A binder to this site on PCu(A)C, a copper chaperone from Vibrionaceae, must cover a chemically mixed surface. Aromatic rings lie among small residues and prolines, with acidic and basic groups nearby, and any polar group that becomes buried needs a partner to replace its water.

The target sequence is: MKRTLYSALLGLTCLSAQAAVTVTDCVIREPAPGTDKTGLYFTVVYTPTEETSSLRLPAPEALYGAAIPALTSYTELHDMTHVDGVMTMQRIPQIQIKPNDPAVLKPGGKHVMLFNLKQRPLVGETYPVELWMAFDPEVKCNAVVKTSAQIKAGQ

The starting antibody Fv is: VH: EVQLVQSGAEVKKPGSSVKVSCKASGGNFRKSFISWVRQAPGQGLEWMGGILPGYRIINYAQKFQGRVTITADESTSTAYMELSSLRSEDTAVYYCARRDNFKGNKYSWGQGTLVTVSS VL: NFMLTQPHSVSESPGKTVTISCTRSSGSITKDYVYWYQQRPGSAPTTVIYRNSKRPSGVPDRFSGSIDSSSNSASLTISGLKTEDEADYYCQSSEDVGFGMVFGGGTKLTVL

In silico complex, binder last:
């Protein structure tokens, strides 16, 4: 009478490291004929996590670079600004990402310029992208090549 | 461990230029931030500028804008700082400092390069 | 732009504890990580604290770093002072935008 063997099954909890920075809708614009440069666009969100907070207090994140090694060795961060009523493209050192406030890179706004393309990206192709953050590990996405019309239509 | 070895001491005349090298070993040079910091005799540390070699992102301190040029050669894992139109107040020890990737990583320092500007 | 202010000098006897302050002039001290560097005469700086309070391998645990949001400052504390701790100490943070390093003015620590 009475030996109850309780087999406690220790459930394997997979501690998934939720990234503090997430990126969506990564798109490369199909370059115009005869050019070796184009744009990269995406939406990036900074959501402070318990891990991020333990390293430092919540603050704006920043994107300071992007790499697409299969397509180019040289990129720049750019913004479109009004100077004397004219839209001009200007290189910027970083793109600030406020907590829970999506930073949207799009034609006519902030974007990544890709220079010296190793090959012409074709519509429908995908390219791995690395995004470099100021305070967090780099974030990755697969950018789909789309036409200017597709990008403007949100397709 | 990352090691940074700088070029040797230099004596320069006013109005000339100096180019200091900083060779990195260990770590990933492309994903490094390499900073140049100087220290005049008896003075504190003064940031001059820095480079992210993989992205060719360069920042200069406003004080040195127009006189300093920072470059990097990925094939030799070497960063360079060139200061032009030298004056006597540019006499200092010039350091390179390196961290991998994002701002929370530790800095390693080069041994320093004495540049003396005298007539 | 902001400045980091340190005392010009501090002194204390061997075996005692010293605290070196680093006060940020504008914006929060918590906006970026604080580093501390030790520099002996004639030598390059070496990192003794990074990420506010982390010690590199080989740095004794008698070195500690802390942040005080209410005074908008960082502190380096050295306990059990040794004569070999006599050096200049610099705090450093980063600009809010870009990659620029911002150094404190430095503190000369004298150990009797």
């Amino acid at each position: 009478m009475k030996r109850t063997l309780y087999s406690a099954l220790l459930g394997l909890t997979c501690l998934s490291a939720q990234a503090a920075v997430t990126v969506t809708d990564c798109v490369i614009r199909e370059p115009a004929p005869g050019t070796d440069k184009t744009g990269l666009y995406f939406t990036v969100v900074y959501t402070p996590t318990e891990e991020t907070s333990s390293l430092r207090l919540p603050a704006p994140e920043a994107l300071y670079g992007a790499a697409i090694p299969a397509l180019t060795s040289y990129t720049e961060l750019h913004d479109m600004t009004h100077v004397d009523g004219v839209m001009t493209m200007q290189r910027i050192p970083q793109i600030q990402i406020k907590p829970n406030d999506p930073a949207v890179l799009k034609p006519g706004g902030k974007h990544v310029m890709l220079f010296n393309l190793k090959q012409r990206p074709l519509v429908g192709e995908t390219y791995p992208v690395e995004l470099w953050m100021a305070f967090d590990p780099e974030v990755k996405c697969n950018a789909v090549v789309k036409t200017s019309a597709q990008i403007k239509a949100g397709q | 461990e990352v090691q940074l070895v700088q070029s040797g001491a230099e004596v320069k005349k006013p109005g000339s230029s100096v180019k200091v090298s900083c060779k990195a070993s260990g770590g990933n040079f492309r994903k490094s931030f390499i900073s140049w910091v100087r220290q005049a005799p008896g003075q504190g540390l003064e940031w001059m500028g820095g480079i992210l070699p993989g992205y060719r992102i360069i920042n200069y301190a406003q004080k040195f804008q127009g006189r300093v040029t920072i470059t990097a050669d990925e094939s030799t894992s070497t960063a360079y700082m060139e200061l032009s139109s030298l004056r006597s107040e540019d006499t200092a020890v010039y350091y390179c400092a390196r961290r991998d990737n994002f701002k929370g990583n530790k800095y390693s320092w080069g041994q320093g390069t004495l540049v003396t500007v005298s007539s | 732009n902001f400045m980091l202010t340190q005392p010009h000098s501090v002194s204390e006897s061997p075996g005692k504890t010293v605290t070196i302050s680093c006060t940020r002039s504008s914006g929060s001290i918590t906006k970026d990580y604080v580093y501390w560097y030790q520099q002996r005469p004639g030598s390059a700086p070496t990192t003794v604290i990074y990420r506010n309070s982390k010690r590199p391998s080989g740095v004794p645990d008698r070195f500690s770093g802390s942040i005080d949001s209410s005074s908008n400052s960082a502190s380096l504390t050295i306990s059990g002072l040794k004569t070999e701790d006599e050096a200049d100490y610099y705090c450093q943070s980063s600009e809010d935008v870009g990659f620029g390093m911002v150094f404190g003015g430095g503190t000369k620590l004298t150990v009797l």

The structures and the effects of each sequence change are computed, not measured. Numbering is sequential along each chain. Each mutant is made from and compared with the working design, the best so far.

Light-chain Y33W is predicted to bind far more weakly than the starting design. The tyrosine rests against target R56 and F135, whereas the mutant cannot be placed reliably on the target. The larger indole may not fit, but no new contacts are available to check this.

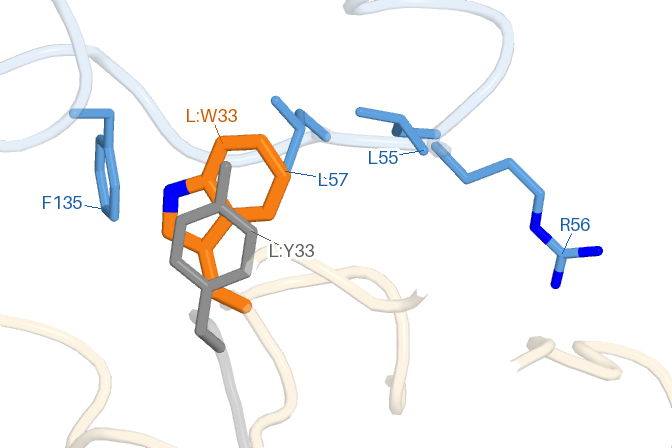
Light-chain Y33W is shown with the old side chain gray, the new one orange, and target L55, R56, L57 and F135 blue. Here and below, any dashes link polar atoms that lie close in one sampled model; only those that persist from model to model count as bonds in the text.

Light-chain G98L seems to help predicted binding. The glycine only grazes target Q94, while leucine lies against both Q94 and Y64, and heavy-chain F33 also reaches target Y64. The added nonpolar contact plausibly outweighs a backbone hydrogen bond lost by heavy-chain N101. This mutant becomes the working design.

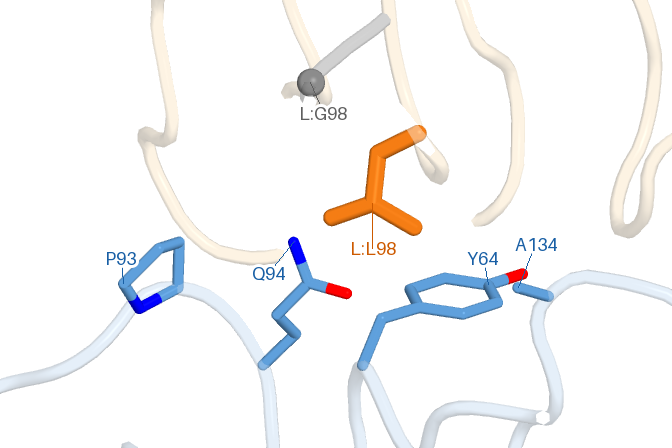
Light-chain G98L is shown near target Y64 and Q94, with the old binder laid onto the new pose.

Heavy-chain Y55F + light-chain L98G is predicted to help greatly, and is carried forward. Restoring glycine removes the leucine's contacts and leaves Y55F as the only difference from the start, which isolates its benefit. The tyrosine touches target G65, T75 and W132 and hydrogen-bonds to the A66 backbone. Phenylalanine gives up that bond and lies across target Y64, G65, A66, A67 and W132, suggesting that the ring settles better without a hydroxyl to satisfy.

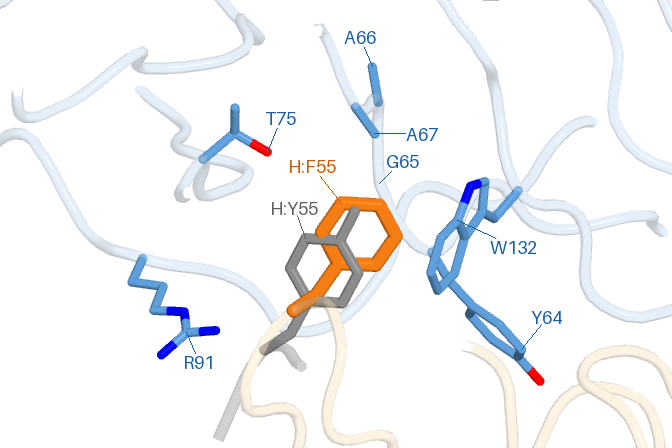
Heavy-chain Y55F is shown with target Y64 to A67, T75, R91 and W132.

The heavy-chain F55Q + N101D mutant is computed to bind far less strongly than the working design. Glutamine still reaches target G65 and W132 but leaves Y64, A66 and A67. Aspartate sits at the edge of target D136 and E138, where like charges may repel. The pose shifts, and heavy-chain K31 loses its salt bridge to target E130. Either edit could be responsible.

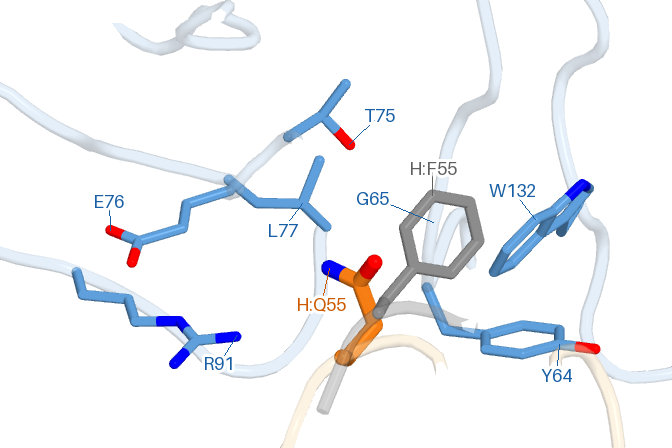
Heavy-chain F55Q is shown with target Y64, G65, R91 and W132.

Heavy-chain F55V seems to hurt predicted binding. Valine keeps the contact with target W132 and the backbone hydrogen bond to R91, but loses the stretch from Y64 to A67, and the binder moves. Hydrophobicity alone appears insufficient without the reach and flat face of the ring.

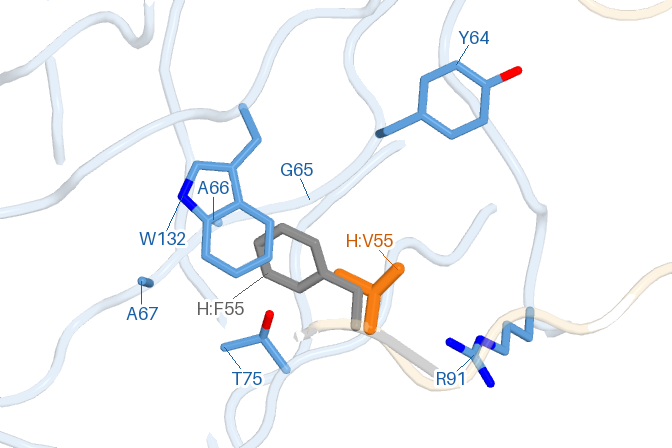
Heavy-chain F55V is shown with target Y64 to A67 and W132.

The light-chain V97K change is predicted to hurt severely. Valine nestles among target P60, E61, A62, Q94, Q96 and F135, whereas lysine finds no lasting contact. A long, charged side chain probably suits this niche poorly, despite the nearby glutamate. New salt bridges from light-chain R51 and K54 to target E51 do not compensate.

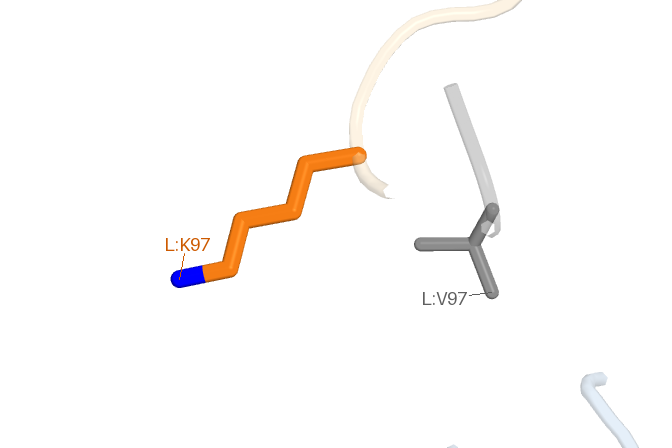
Light-chain V97K is shown with the old binder laid onto the new pose and no target residue close enough to draw.

Light-chain T30M is expected to bind about as strongly as the working design, which stays unchanged. Threonine touches target L57 and shares a backbone hydrogen bond with it. Methionine loses the bond but lies along target R56 and L57, apparently an even trade.

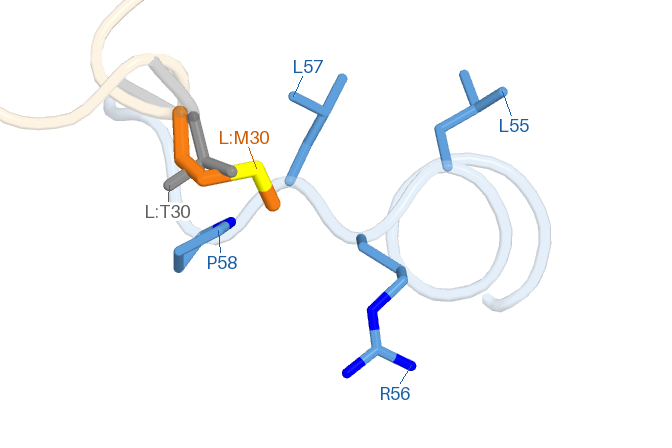
Light-chain T30M is shown beside target L55 to P58, with the old binder laid onto the new pose.

Heavy-chain F102W seems not to matter for predicted binding and is not kept. Either ring meets target F135, D136 and P137, so the extra bulk finds no new partner. Elsewhere, a hydrogen bond is gained while a salt bridge and some packing are lost.

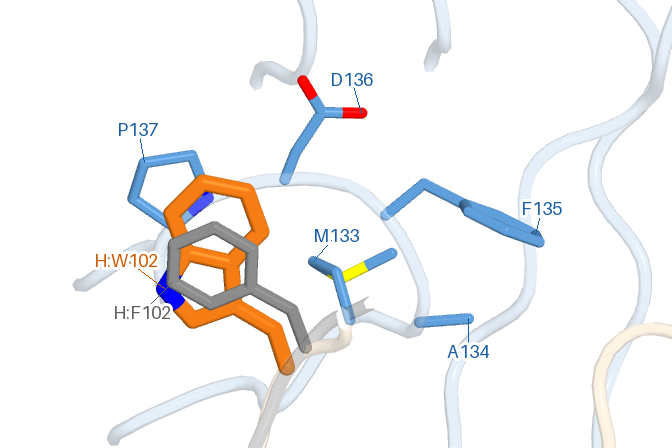
Heavy-chain F102W is shown with target M133 to P137.

The heavy-chain N101L change is predicted to help and joins the working design. Asparagine merely brushes target E138, while leucine contacts the rings of target Y64 and W132, a likely better match for a nonpolar side chain. The pose also adjusts, letting heavy-chain R99 and N105 hydrogen-bond to the target backbone at A134 and F135, respectively.

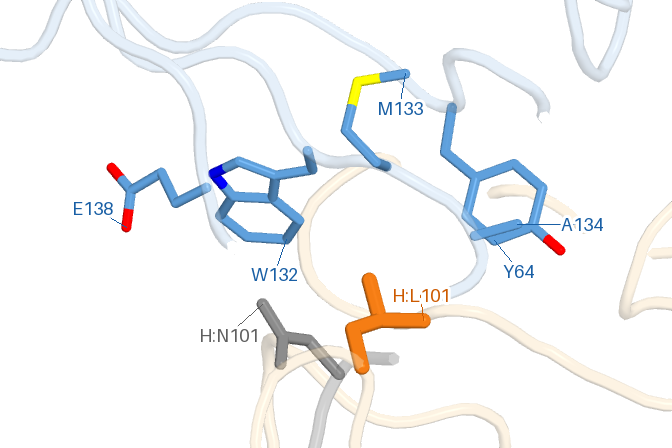
Heavy-chain N101L is shown with target Y64, W132 and E138.

Modelled binding of heavy-chain L101F + light-chain V97S is weaker than that of the working design. Phenylalanine retains target W132 but exchanges Y64 for M133 and E138. Serine hydrogen-bonds to target Q94 and forfeits the valine's broad packing. Both losses could matter, and their shares cannot be separated.

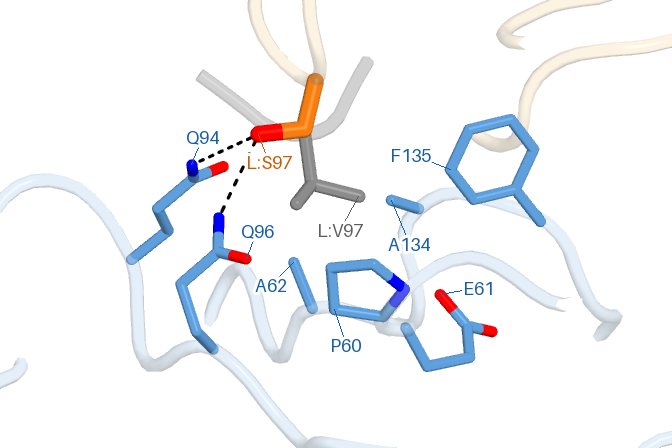
Light-chain V97S is shown with target P60 to A62, Q94, Q96 and F135.

Heavy-chain F33I + light-chain G100S seems to improve predicted binding, and both edits are carried forward. Isoleucine touches target Y64 just as phenylalanine does, and light-chain position 100 makes no consistent target contact before or after. The contacts do not explain the gain, and neither edit can be credited alone.

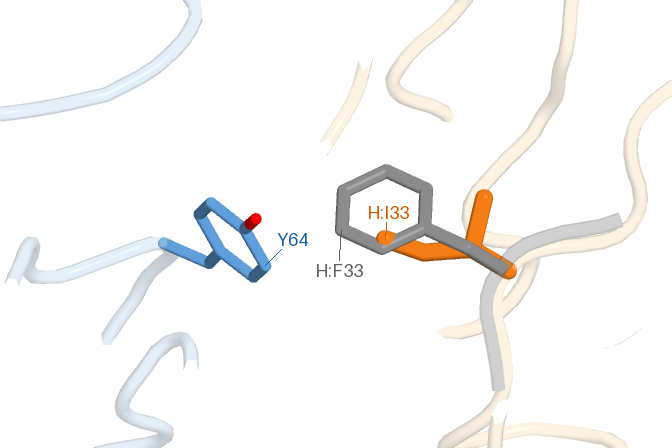
Heavy-chain F33I is shown beside target Y64.

The light-chain Y33L change has little predicted effect and is not retained. Leucine loses the tyrosine's contact with target P60 but keeps F135, and heavy-chain N105 gains a hydrogen bond to that residue's backbone. In this background an aromatic ring appears dispensable here.

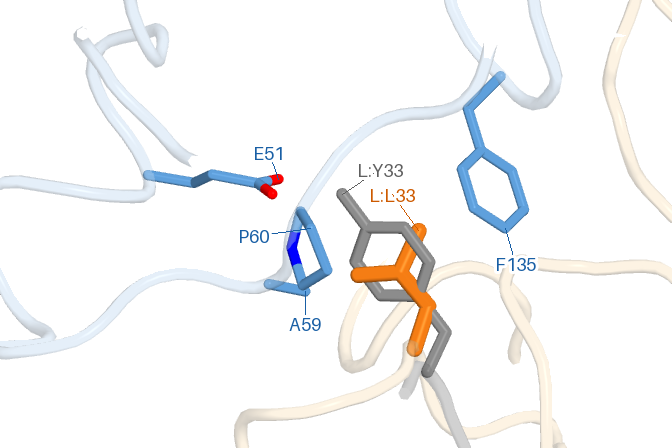
Light-chain Y33L is shown with target E51, A59, P60 and F135.

Heavy-chain F55W + R56F is predicted to bind less strongly than the working design. Tryptophan covers much the same patch as the original ring but misses target Y64. Replacing arginine removes its contact with target Y74 and its backbone hydrogen bond to R91, which the new phenylalanine only skims. Either loss may account for the decline.

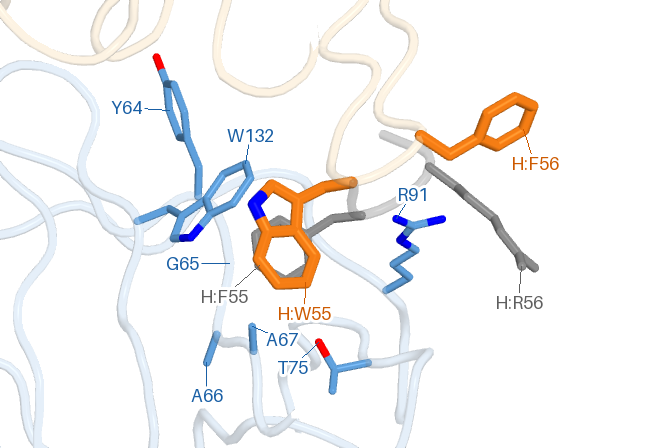
Heavy-chain F55W + R56F is shown with target Y64 to A67, R91 and W132.

Light-chain V97K, made in the current working design, seems to hurt predicted binding badly. Here valine contacts target P60, E61, A62, Q96 and F135 and makes a backbone hydrogen bond to Y64. With lysine no dependable complex emerges, again suggesting that the niche needs a compact nonpolar residue.

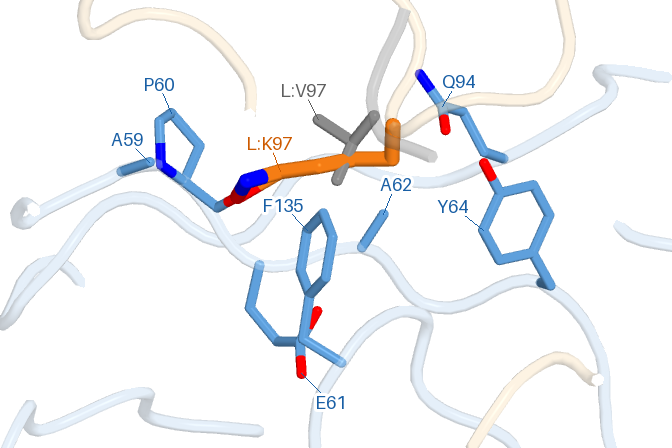
Light-chain V97K is shown with target A59 to A62, Y64, Q94 and F135.

The heavy-chain N105V change seems to do little to computed binding and is not kept. Asparagine leans on target F135, while valine scarcely reaches it, so this contact probably contributes little.

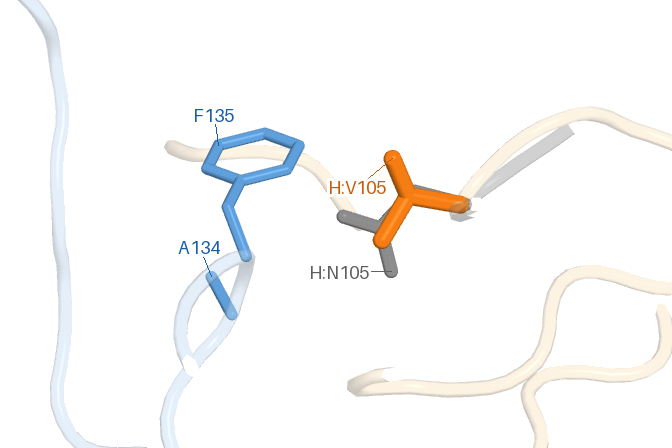
Heavy-chain N105V is shown with target A134 and F135.

Light-chain T30G is predicted to bind about as well as the working design, which again stands. Threonine's contact with target P58 gives way to glancing contacts with L57, P58 and A59. Together with the methionine result, this suggests a tolerant position.

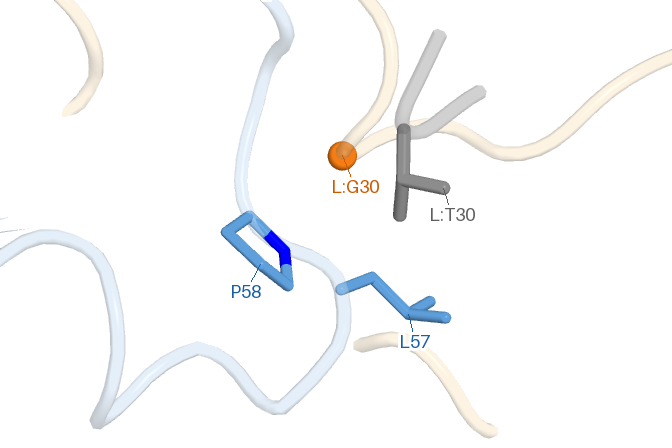
Light-chain T30G is shown with target L57 and P58.

The best design overall carries heavy-chain F33I + Y55F + N101L and light-chain G100S. Its interface is modelled with confidence, and it is predicted to bind far more strongly than the start.

Its sequence is: VH: EVQLVQSGAEVKKPGSSVKVSCKASGGNFRKSIISWVRQAPGQGLEWMGGILPGFRIINYAQKFQGRVTITADESTSTAYMELSSLRSEDTAVYYCARRDLFKGNKYSWGQGTLVTVSS VL: NFMLTQPHSVSESPGKTVTISCTRSSGSITKDYVYWYQQRPGSAPTTVIYRNSKRPSGVPDRFSGSIDSSSNSASLTISGLKTEDEADYYCQSSEDVGFSMVFGGGTKLTVL

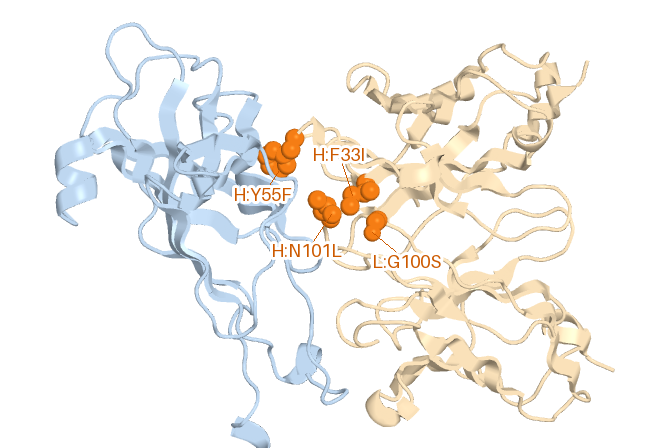
The final complex is shown with the target pale blue, the binder pale orange, and side chains that differ from the start as orange spheres.

The predictions favor well-fitted nonpolar side chains around target Y64, W132 and F135. Heavy-chain position 55 does best with phenylalanine, spanning target Y64 to A67 and W132, and heavy-chain position 101 with leucine against the same two rings. Light-chain position 97 favors compact valine in the niche bounded by target P60 to A62, Q96 and F135. Around this core, the best design bridges heavy-chain K31 to target E130 and E138, and has hydrogen bonds from heavy-chain R56 and R99, although none of these residues is edited on its own.

Light-chain position 30 and heavy-chain positions 102 and 105 tolerate the substitutions tried, and light-chain position 33 accepts leucine. The predictions argue against tryptophan at light-chain 33, lysine at light-chain 97, and tyrosine or valine at heavy-chain 55. Less certainly, because they occur only in paired edits, they also disfavor serine at light-chain 97 and, in the heavy chain, glutamine or tryptophan at 55, phenylalanine at 56, and aspartate or phenylalanine at 101.